Engineer: The target is an SCP2 sterol-binding domain-containing protein from Myxococcia, possibly one domain of it.

Target sequence: MMSDLTPQEIFEERIAEGLRKNPDEAKRINAVFQFKISGPDGGDWVVDLTVPEVREEVATDAQCTVTMRDKDFVDMVEGTLAPTQAFMTGKLGVDGDIGLAMKLQAIFNLQG

Starting antibody, heavy chain and light chain, each numbered sequentially: VH: EVKLVESGGGLVKPGGSLKLSCAASGFDISQFRMSWIRQTPEKRLEWVATIRALSGDTYYPDSVKGRFTISKDNARNTLYLQMSSLRSGDTALYYCTRPGKGGHGLAVWGQGTTVTVSS VL: DVLMTQTPLSLPVSLGDQASISCRSSQSLSSSSRLNRFEWYLQKPGQSPKLLIYKVSNRASGVPDRFSGSGSGTDFTLKISRVEAEDLGVYYCFQKIGAQLTFGSGTKLEIK

The predicted pose of the binder on its target:
Amino acid sequence: MMSDLTPQEIFEERIAEGLRKNPDEAKRINAVFQFKISGPDGGDWVVDLTVPEVREEVATDAQCTVTMRDKDFVDMVEGTLAPTQAFMTGKLGVDGDIGLAMKLQAIFNLQG
Amino acid sequence: EVKLVESGGGLVKPGGSLKLSCAASGFDISQFRMSWIRQTPEKRLEWVATIRALSGDTYYPDSVKGRFTISKDNARNTLYLQMSSLRSGDTALYYCTRPGKGGHGLAVWGQGTTVTVSS
Amino acid sequence: DVLMTQTPLSLPVSLGDQASISCRSSQSLSSSSRLNRFEWYLQKPGQSPKLLIYKVSNRASGVPDRFSGSGSGTDFTLKISRVEAEDLGVYYCFQKIGAQLTFGSGTKLEIK
């Protein structure tokens, strides 16, 4: 079994660290995102930019829901899958406020 | 109060089928990954099945794959385990479990329901 | 597959003693994601298992500070600084890697 980077590490370490280090930048986005990640390393994560914090749970009031397979999510965050390509090929699903979905790259880059 | 209550266990012959239920109260089952864990007569704890909250993806160890099906009814706040082609090695106390807030640990366990597979 | 081997299988103690229980994983748990899912459980006689320690070293709610967990890589330790009667039972280590949940073989803490 090979598992280098996982969605859990991305949410709970990288994104969480970015929120902790840059809370005002996170709060300027001012939204609640639900991530629905499928696959063996998947899960359900909330990125709540209003607090800010990351939680592994289901939010009933997320303004934007992002759906991806675990491997595609990792590739997108690592830069080997462009977000626009992921969207166009159906690897990235977005429900809710599409304008908020354009902020995904900013969320991933909060940790620097 | 957060609570899980398993039911549906009993005595069944090899090759038989049985459906377990796990009634949840004090929380919304749709918001959590849910798992079945069993405890053998030798006191070993064995993972049996998991269902993810949103995707509904299900996962099983090889020992039960193809014979057991985990499912849920969000409207009834109930988790299920459909077991078929039962073997003597499936004799165990079956627990349902839920993670803690933030996804840490198996924080909530029911009392378990006993399945005995005997000819 | 991950194998979790606990030592000792039985640990007889006198009340007030220190106790130490070891868990060895067949796969290294060096990533933060894997360490975040390393846990200890206690099953008291006649009861369901209960979460004792999560994320290697974090005590679950209501767990006294005489319990401590440590470790990394393949080797993990649970220590009880002063054993009380309520601590008796079977201790299990646990790891989740991907979708696989694995419990250790168990260590029975019992009175000498």
């Amino acid at each position: 079994m090979m598992s280098d980077l996982t969605p859990q590490e991305i949410f709970e370490e990288r994104i969480a660290e970015g929120l902790r280090k840059n809370p005002d930048e996170a709060k300027r986005i001012n939204a609640v995102f639900q991530f629905k990640i499928s696959g063996p390393d998947g899960g359900d994560w909330v990125v709540d930019l209003t607090v800010p914090e990351v939680r592994e749970e289901v939010a009933t009031d997320a303004q934007c829901t992002v759906t991806m397979r675990d491997k595609d999510f990792v590739d997108m965050v690592e830069g080997t899958l462009a977000p626009t390509q992921a969207f166009m090929t159906g690897k990235l699903g977005v429900d809710g406020d599409i304008g908020l979905a354009m902020k995904l790259q900013a969320i991933f880059n909060l940790q620097g | 109060e957060v609570k899980l209550v398993e039911s549906g266990g009993g005595l069944v012959k090899p090759g038989g089928s049985l459906k377990l239920s796990c009634a949840a109260s004090g929380f919304d089952i749709s918001q959590f990954r849910m798992s079945w864990i069993r405890q053998t007569p030798e006191k070993r704890l064995e993972w049996v099945a998991t269902i993810r909250a949103l995707s509904g993806d299900t996962y099983y160890p090889d020992s039960v794959k193809g014979r057991f099906t985990i499912s849920k009814d969000n409207a009834r706040n109930t988790l299920y385990l459909q077991m078929s082609s039962l073997r003597s090695g499936d004799t165990a106390l079956y627990y349902c479990t839920r993670p803690g807030k933030g996804g840490h640990g198996l924080a909530v366990w029911g009392q378990g329901t006993t399945v005995t597979v005997s000819s | 597959d991950v194998l979790m081997t606990q030592t000792p299988l039985s640990l007889p103690v006198s009340l007030g003693d220190q106790a130490s229980i070891s868990c060895r994983s067949s796969q290294s748990l060096s990533s933060s994601s894997r360490l975040n899912r390393f846990e200890w459980y206690l099953q008291k006689p006649g009861q369901s298992p209960k979460l004792l320690i999560y994320k290697v070293s974090n005590r679950a709610s209501g767990v006294p500070d005489r319990f401590s967990g440590s470790g990394s890589g393949t080797d993990f330790t649970l220590k009880i600084s002063r054993v009380e009667a309520e601590d008796l039972g079977v201790y299990y280590c646990f790891q989740k890697i991907g979708a696989q949940l694995t419990f250790g073989s168990g260590t029975k803490l019992e009175i000498k």

The structures and binding effects discussed here are all computed rather than measured, and any of them could be wrong.

Step 1 is heavy-chain S55D. In the starting antibody, which is our first parent sequence, S55 sits in CDR-H2 and makes only slight contact with the target's K36 and D44. Imagine a version that differs only by this substitution. How would its affinity compare?

Analyst: Lower than the parent's, according to the prediction, so S55 stays. The model gives no trustworthy placement for D55. A likely reason is charge: the new aspartate would sit near the target's D44, and two negative groups repel. K36 could offer some attraction, but evidently not enough.

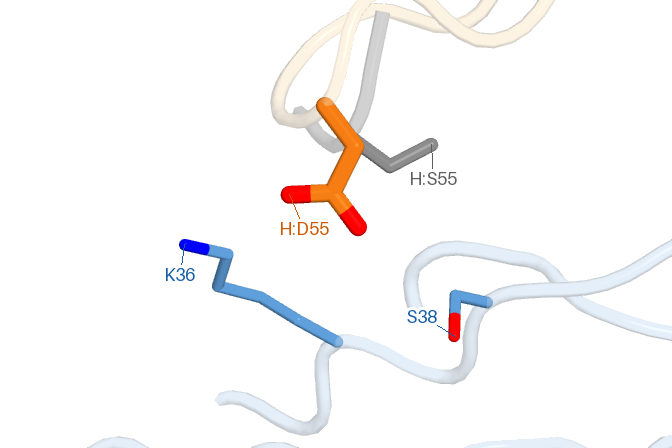
Close-up of heavy-chain S55D with target residues K36 and S38; the old side chain is gray, the new one orange and the target blue. The close-ups each come from a single predicted structure, whose polar contacts are dashed; a bond that most other predictions lack is treated as absent in the text.

Engineer: Step 2 is heavy-chain K101F. K101 is in CDR-H3, at the edge of the interface, where it lightly touches the target's E57. Give a verdict: tighter, looser or same?

Analyst: Looser, by prediction. The parent sequence is unchanged. F101 has no dependable position in the model, so there are no new contacts to read. A bulky, nonpolar ring probably suits the surroundings of an acidic residue like E57 less well than a polar side chain does.

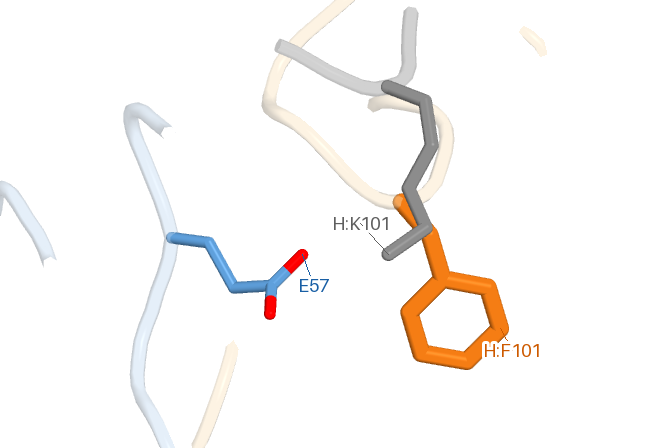
Close-up of heavy-chain K101F with target residue E57.

Engineer: Step 3 is heavy-chain L54V, in CDR-H2. L54 rests against the target's Q34, K36, D44 and V58, and its backbone hydrogen-bonds to D44. Evaluate how the substitution affects the binder compared with the parent.

Analyst: It probably underperforms the parent, and the predicted loss is large. L54 is kept. The model can't settle where V54 goes. Valine is also nonpolar but shorter, so it probably fills less of the space that leucine occupies among those four residues.

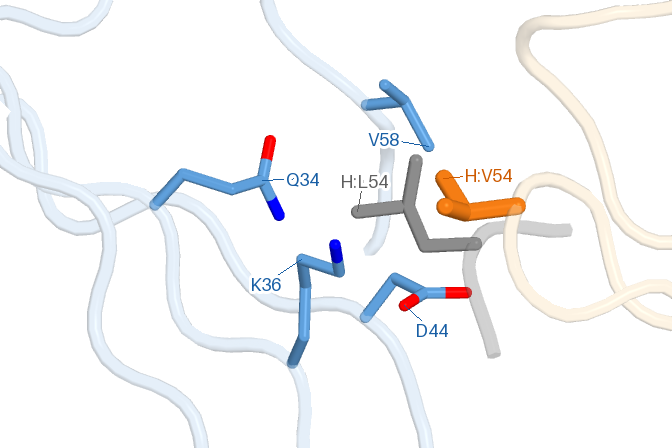
Close-up of heavy-chain L54V with target residues Q34, K36, D44 and V58.

Engineer: Step 4 moves to the light chain with S33G in CDR-L1. S33 lies against the target's Q8 and E9, and its backbone hydrogen-bonds to E13. Is S33G a gain-of-affinity substitution?

Analyst: No, affinity is predicted to be about unchanged, so the parent sequence stands. In the new model the backbone of G33 hydrogen-bonds to Q8 instead of E13. The heavy-chain D57 side chain also loses its hydrogen bond to the backbone of the target's G39. The serine side chain seems to contribute little here, since removing it costs almost nothing.

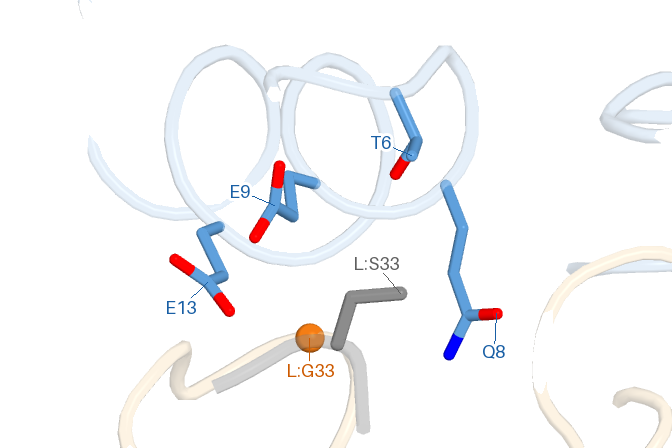
Close-up of light-chain S33G with target residues T6, Q8, E9 and E13.

Engineer: Step 5 is heavy-chain Y59K. Y59, in CDR-H2, lies against the target's G39 and P40, and its side chain hydrogen-bonds to the backbone of G39. Does the Y59K variant bind more or less avidly than the parent?

Analyst: Less avidly, the prediction says, and Y59 remains. K59 keeps only light contact with G39 and P40, without the hydrogen bond, and heavy-chain R52 no longer touches G43. Lysine lacks the broad aromatic face that tyrosine can lay against a glycine and a proline, which probably accounts for some of the loss.

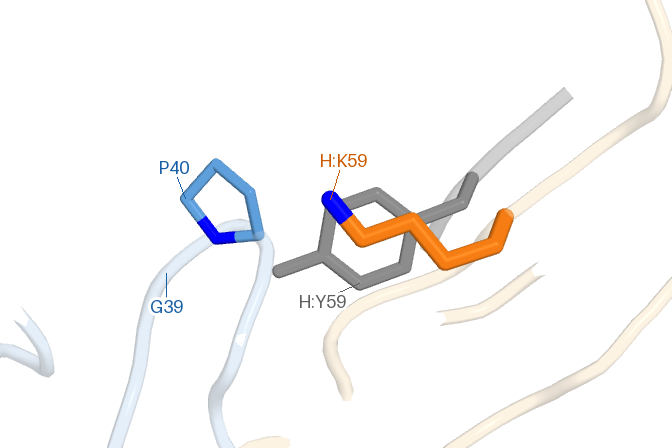
Close-up of heavy-chain Y59K with target residues G39 and P40.

Engineer: Step 6 returns to heavy-chain position 54 with L54P. The leucine still touches Q34, K36, D44 and V58, with its backbone hydrogen bond to D44. Does L54P make the association less stable?

Analyst: Yes, much less stable in the predictions. L54 is retained. P54 can't be placed with any confidence. Proline is smaller than leucine and its ring stiffens the backbone, so it probably suits neither the side-chain contacts nor the loop.

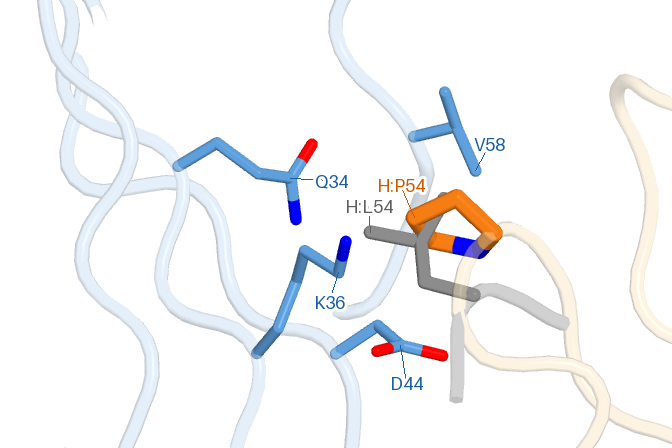
Close-up of heavy-chain L54P with target residues Q34, K36, D44 and V58.

Engineer: Step 7 is heavy-chain R52Q. R52, in CDR-H2, hydrogen-bonds through its side chain to the backbone of the target's G39 and P40, and it also lies against G42 and G43. Imagine a version with only this substitution. How would its affinity compare?

Analyst: Higher than the parent's, and by a large predicted margin. R52Q is carried forward into a new parent sequence. The contacts don't explain this: Q52 keeps only G43, and the backbone hydrogen bond from heavy-chain A53 to D44 disappears. One tentative idea is that an uncharged side chain is easier to bury here than arginine.

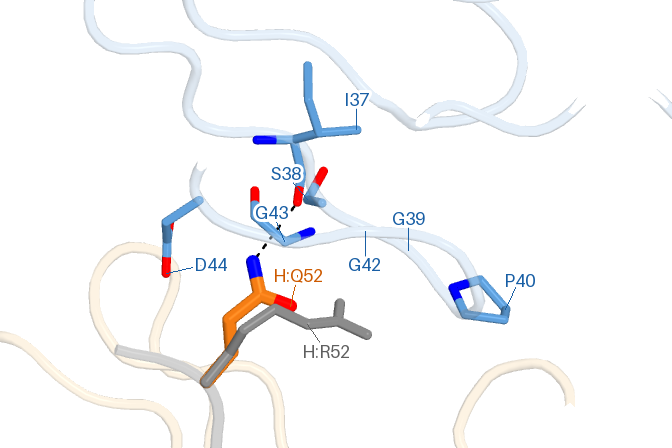
Close-up of heavy-chain R52Q with target residues I37, S38, G39, P40, G42, G43 and D44.

Engineer: Step 8 is light-chain S31L, in CDR-L1. In the new parent, S31 makes only a marginal contact with the target's E9. Tighter, looser or same?

Analyst: Same, as far as the prediction can tell, so S31 stays. L31 finds no lasting contact with the target. With so little contact to lose, a neutral result is reasonable.

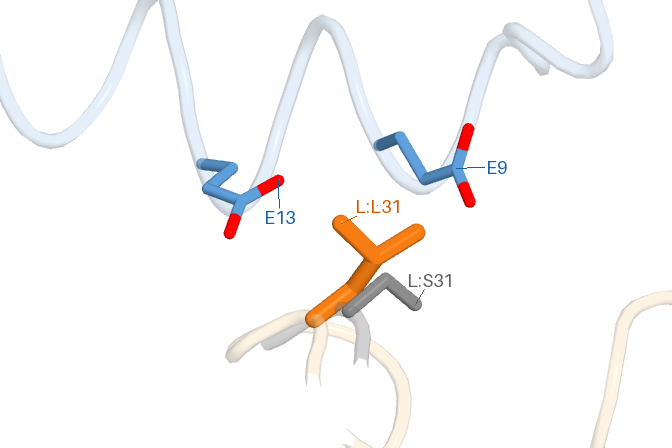
Close-up of light-chain S31L with target residues E9 and E13, the old binder laid onto the new pose.

Engineer: Step 9 tries heavy-chain L54V again, now alongside Q52. L54 still lies against Q34, K36, D44 and V58, though its backbone hydrogen bond to D44 is absent from this parent's model. Evaluate the substitution against the parent.

Analyst: It probably underperforms the parent by a wide margin, as it did before R52Q. The leucine is kept. V54 again lacks a reliable placement. The shorter side chain remains the likeliest problem, and the change at position 52 doesn't relieve it.

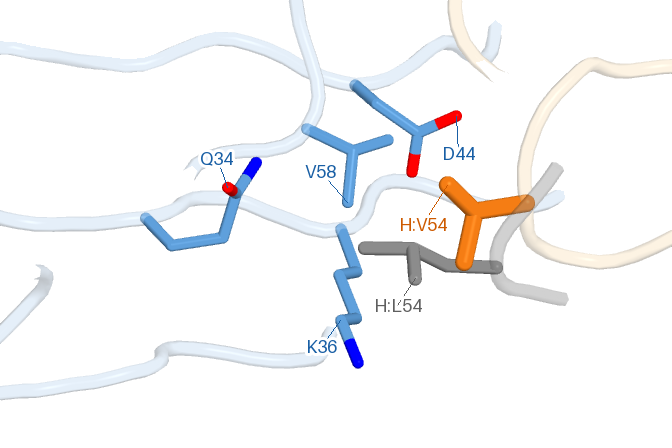
Close-up of heavy-chain L54V, tried on the newer parent, with target residues Q34, K36, D44 and V58.

Engineer: Step 10 joins two neighbours in CDR-H2, heavy-chain A53K/L54Y. A53 only grazes the target's D44 and V58, while L54 has the same four neighbours as before. Is this pair a gain-of-affinity change?

Analyst: No, it is predicted to reduce affinity sharply, and neither substitution is carried forward. The model leaves both K53 and Y54 without a dependable position. Both new side chains are larger than the old ones, so crowding is a plausible cause, but this step can't divide the blame between them.

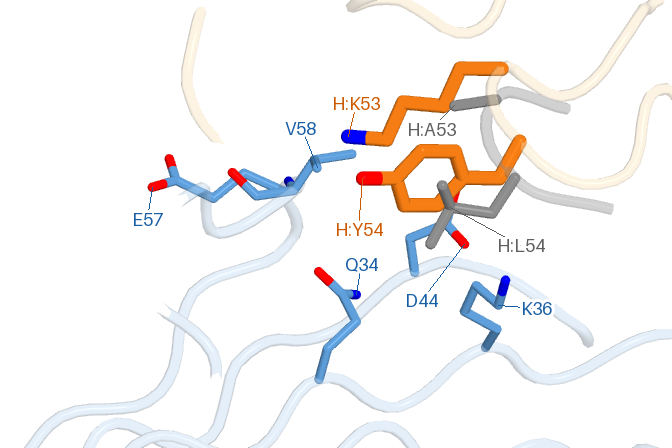
Close-up of heavy-chain A53K/L54Y with target residues Q34, K36, D44, E57 and V58.

Engineer: Step 11 is another pair, heavy-chain Q31L/H104Y. Q31, in CDR-H1, rests on the target's V58. H104, in CDR-H3, has no lasting contact with the target. Does this variant bind more or less avidly than the parent?

Analyst: More avidly, by prediction, and both substitutions enter the parent sequence. L31 touches T60 as well as V58, while Y104 still has no lasting target contact. Elsewhere, hydrogen bonds appear from the backbones of heavy-chain A53 to D44 and G102 to E57, and from light-chain S33 to E13. Heavy-chain Y59 loses its contact with G39, and light-chain R37 its contact with Q8. A nonpolar leucine beside V58 is a sensible fit, but the gain belongs to the pair.

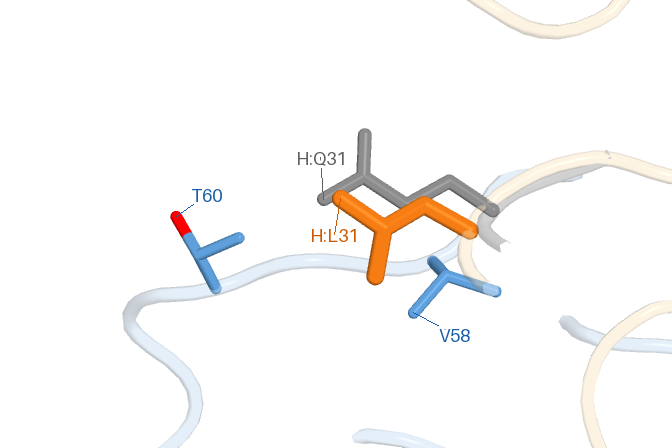
Close-up of heavy-chain Q31L with target residues V58 and T60.

Engineer: Step 12 is light-chain K96R, in CDR-L3. K96 forms a salt bridge with the target's E56. Does K96R make the association less stable?

Analyst: No, it becomes more stable in the predictions, and R96 joins the parent sequence. The salt bridge to E56 is kept, and heavy-chain Q52 now touches G43 and D44. Arginine can spread its positive charge over a larger group than lysine can, which may suit this acidic partner.

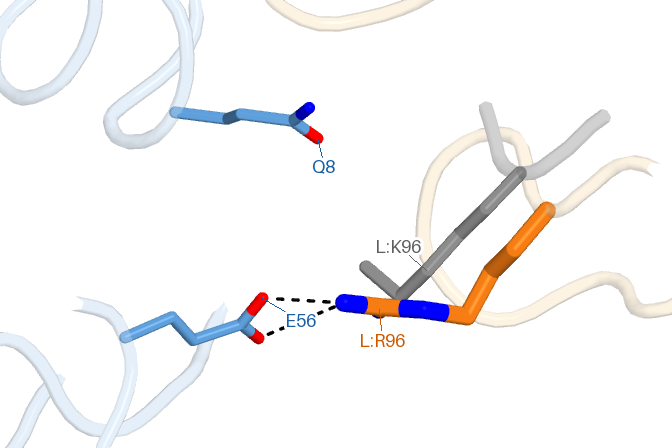
Close-up of light-chain K96R with target residues Q8 and E56.

Engineer: Step 13 changes both chains, heavy-chain A53R / light-chain R37Y. The backbone of A53 hydrogen-bonds to D44, and R37, in CDR-L1, forms salt bridges with the target's E12 and E56. Imagine a version with just these two substitutions. How would its affinity compare?

Analyst: Much lower than the parent's, the prediction says, so A53 and R37 both stay. Neither R53 nor Y37 gets a trustworthy placement. Tyrosine lacks the positive charge that R37 offers two glutamates, which probably hurts, but the effect of A53R can't be separated here.

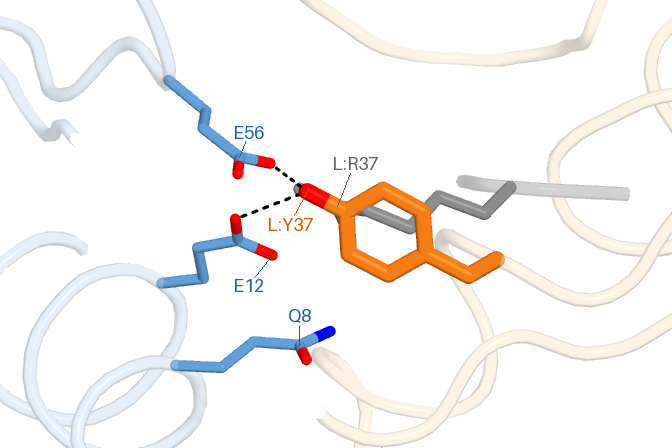
Close-up of light-chain R37Y with target residues Q8, E12 and E56.

Engineer: Step 14 is heavy-chain L31M. L31, which arrived in step 11, touches V58 and T60. Tighter, looser or same?

Analyst: Same, on the predicted ranking, and L31 is kept. M31 still rests against V58 but loses T60. Both side chains are nonpolar and similar in size, so they're probably close to interchangeable beside V58.

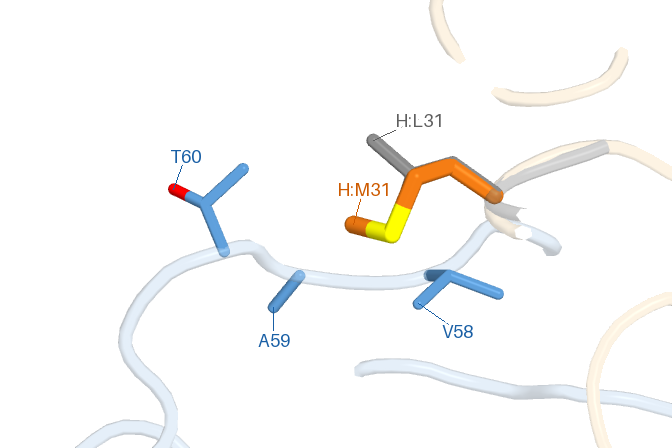
Close-up of heavy-chain L31M with target residues V58, A59 and T60.

Engineer: Step 15 is heavy-chain K101N. K101 still has only its light contact with E57. Evaluate the substitution against the parent.

Analyst: It probably matches the parent, which keeps its lysine. N101 touches E57 just as lightly. Since an uncharged asparagine does as well as lysine, the positive charge seems to matter little here. That points to the bulky, nonpolar ring as the likelier trouble with K101F.

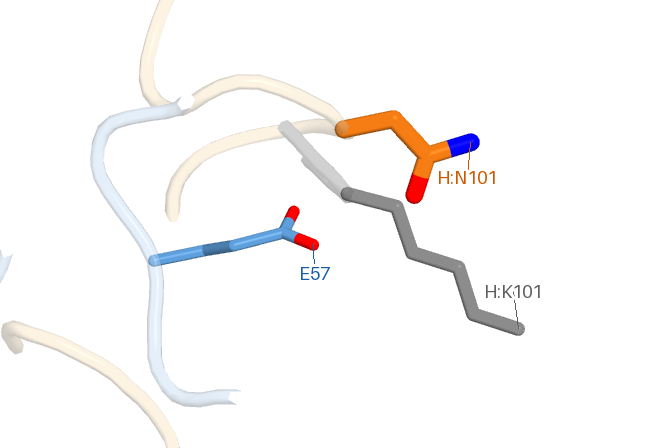
Close-up of heavy-chain K101N with target residue E57.

Engineer: Step 16 is light-chain R37T, on its own. R37 holds its salt bridges to E12 and E56. Is this a gain-of-affinity substitution?

Analyst: No, it is predicted to reduce affinity sharply, and R37 remains. T37 has only a faint contact with Q8, and heavy-chain Q52 loses its contacts with G43 and D44. Threonine is short and uncharged, so it can't replace either salt bridge. This step shows that losing R37 is enough for a large predicted drop.

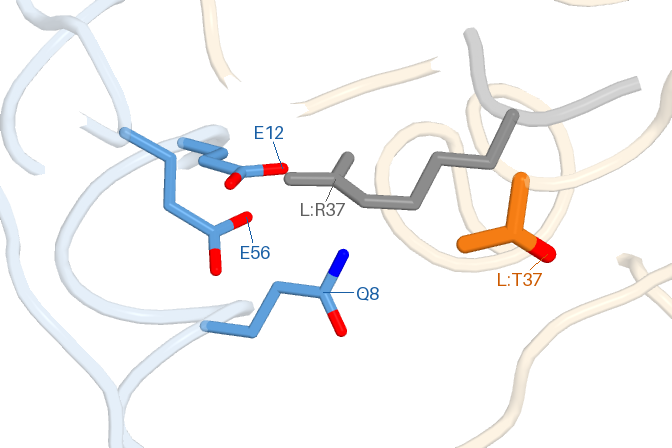
Close-up of light-chain R37T with target residues Q8, E12 and E56.

Engineer: Which sequence is best overall, and how does it compare with the start?

Analyst: The parent from step 12. It carries heavy-chain Q31L/R52Q/H104Y and light-chain K96R, and it is predicted to bind far more tightly than the starting antibody.

Final antibody, heavy chain and light chain: VH: EVKLVESGGGLVKPGGSLKLSCAASGFDISLFRMSWIRQTPEKRLEWVATIQALSGDTYYPDSVKGRFTISKDNARNTLYLQMSSLRSGDTALYYCTRPGKGGYGLAVWGQGTTVTVSS VL: DVLMTQTPLSLPVSLGDQASISCRSSQSLSSSSRLNRFEWYLQKPGQSPKLLIYKVSNRASGVPDRFSGSGSGTDFTLKISRVEAEDLGVYYCFQRIGAQLTFGSGTKLEIK

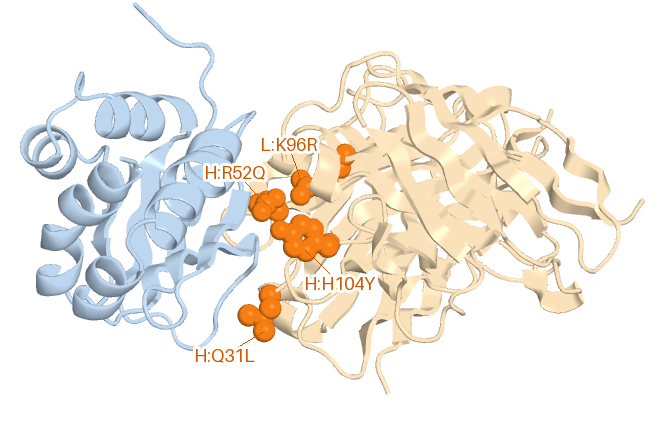
The whole final complex, with the target pale blue, the binder pale orange and the side chains that differ from the start shown as orange spheres.

Engineer: What does this target want from a binder?

Analyst: The predictions favor a leucine at heavy-chain 54, set among Q34, K36, D44 and V58. Valine fails there twice and proline once, and tyrosine fails alongside A53K. They also favor positive charge facing the target's acidic residues: arginine at light-chain 37 for E12 and E56, and arginine over lysine at light-chain 96 for E56. Heavy-chain R33 also pairs with E56, but it's never varied.

Around G39 and P40, tyrosine at heavy-chain 59 is favored over lysine. At heavy-chain 52, glutamine is strongly favored over arginine, for reasons the contacts leave open. Beside V58, a nonpolar leucine or methionine at heavy-chain 31 looks suitable, though the gain from Q31L came together with H104Y.

Some positions are forgiving: light-chain 31 accepts leucine, light-chain 33 accepts glycine, and heavy-chain 101 accepts asparagine. What the predictions advise against is an added negative charge at heavy-chain 55, near D44, a bulky nonpolar ring at heavy-chain 101, and any loss of the arginine at light-chain 37. Large side chains at heavy-chain 53 are doubtful too, but they appear only in failing pairs, so their own effect remains unknown.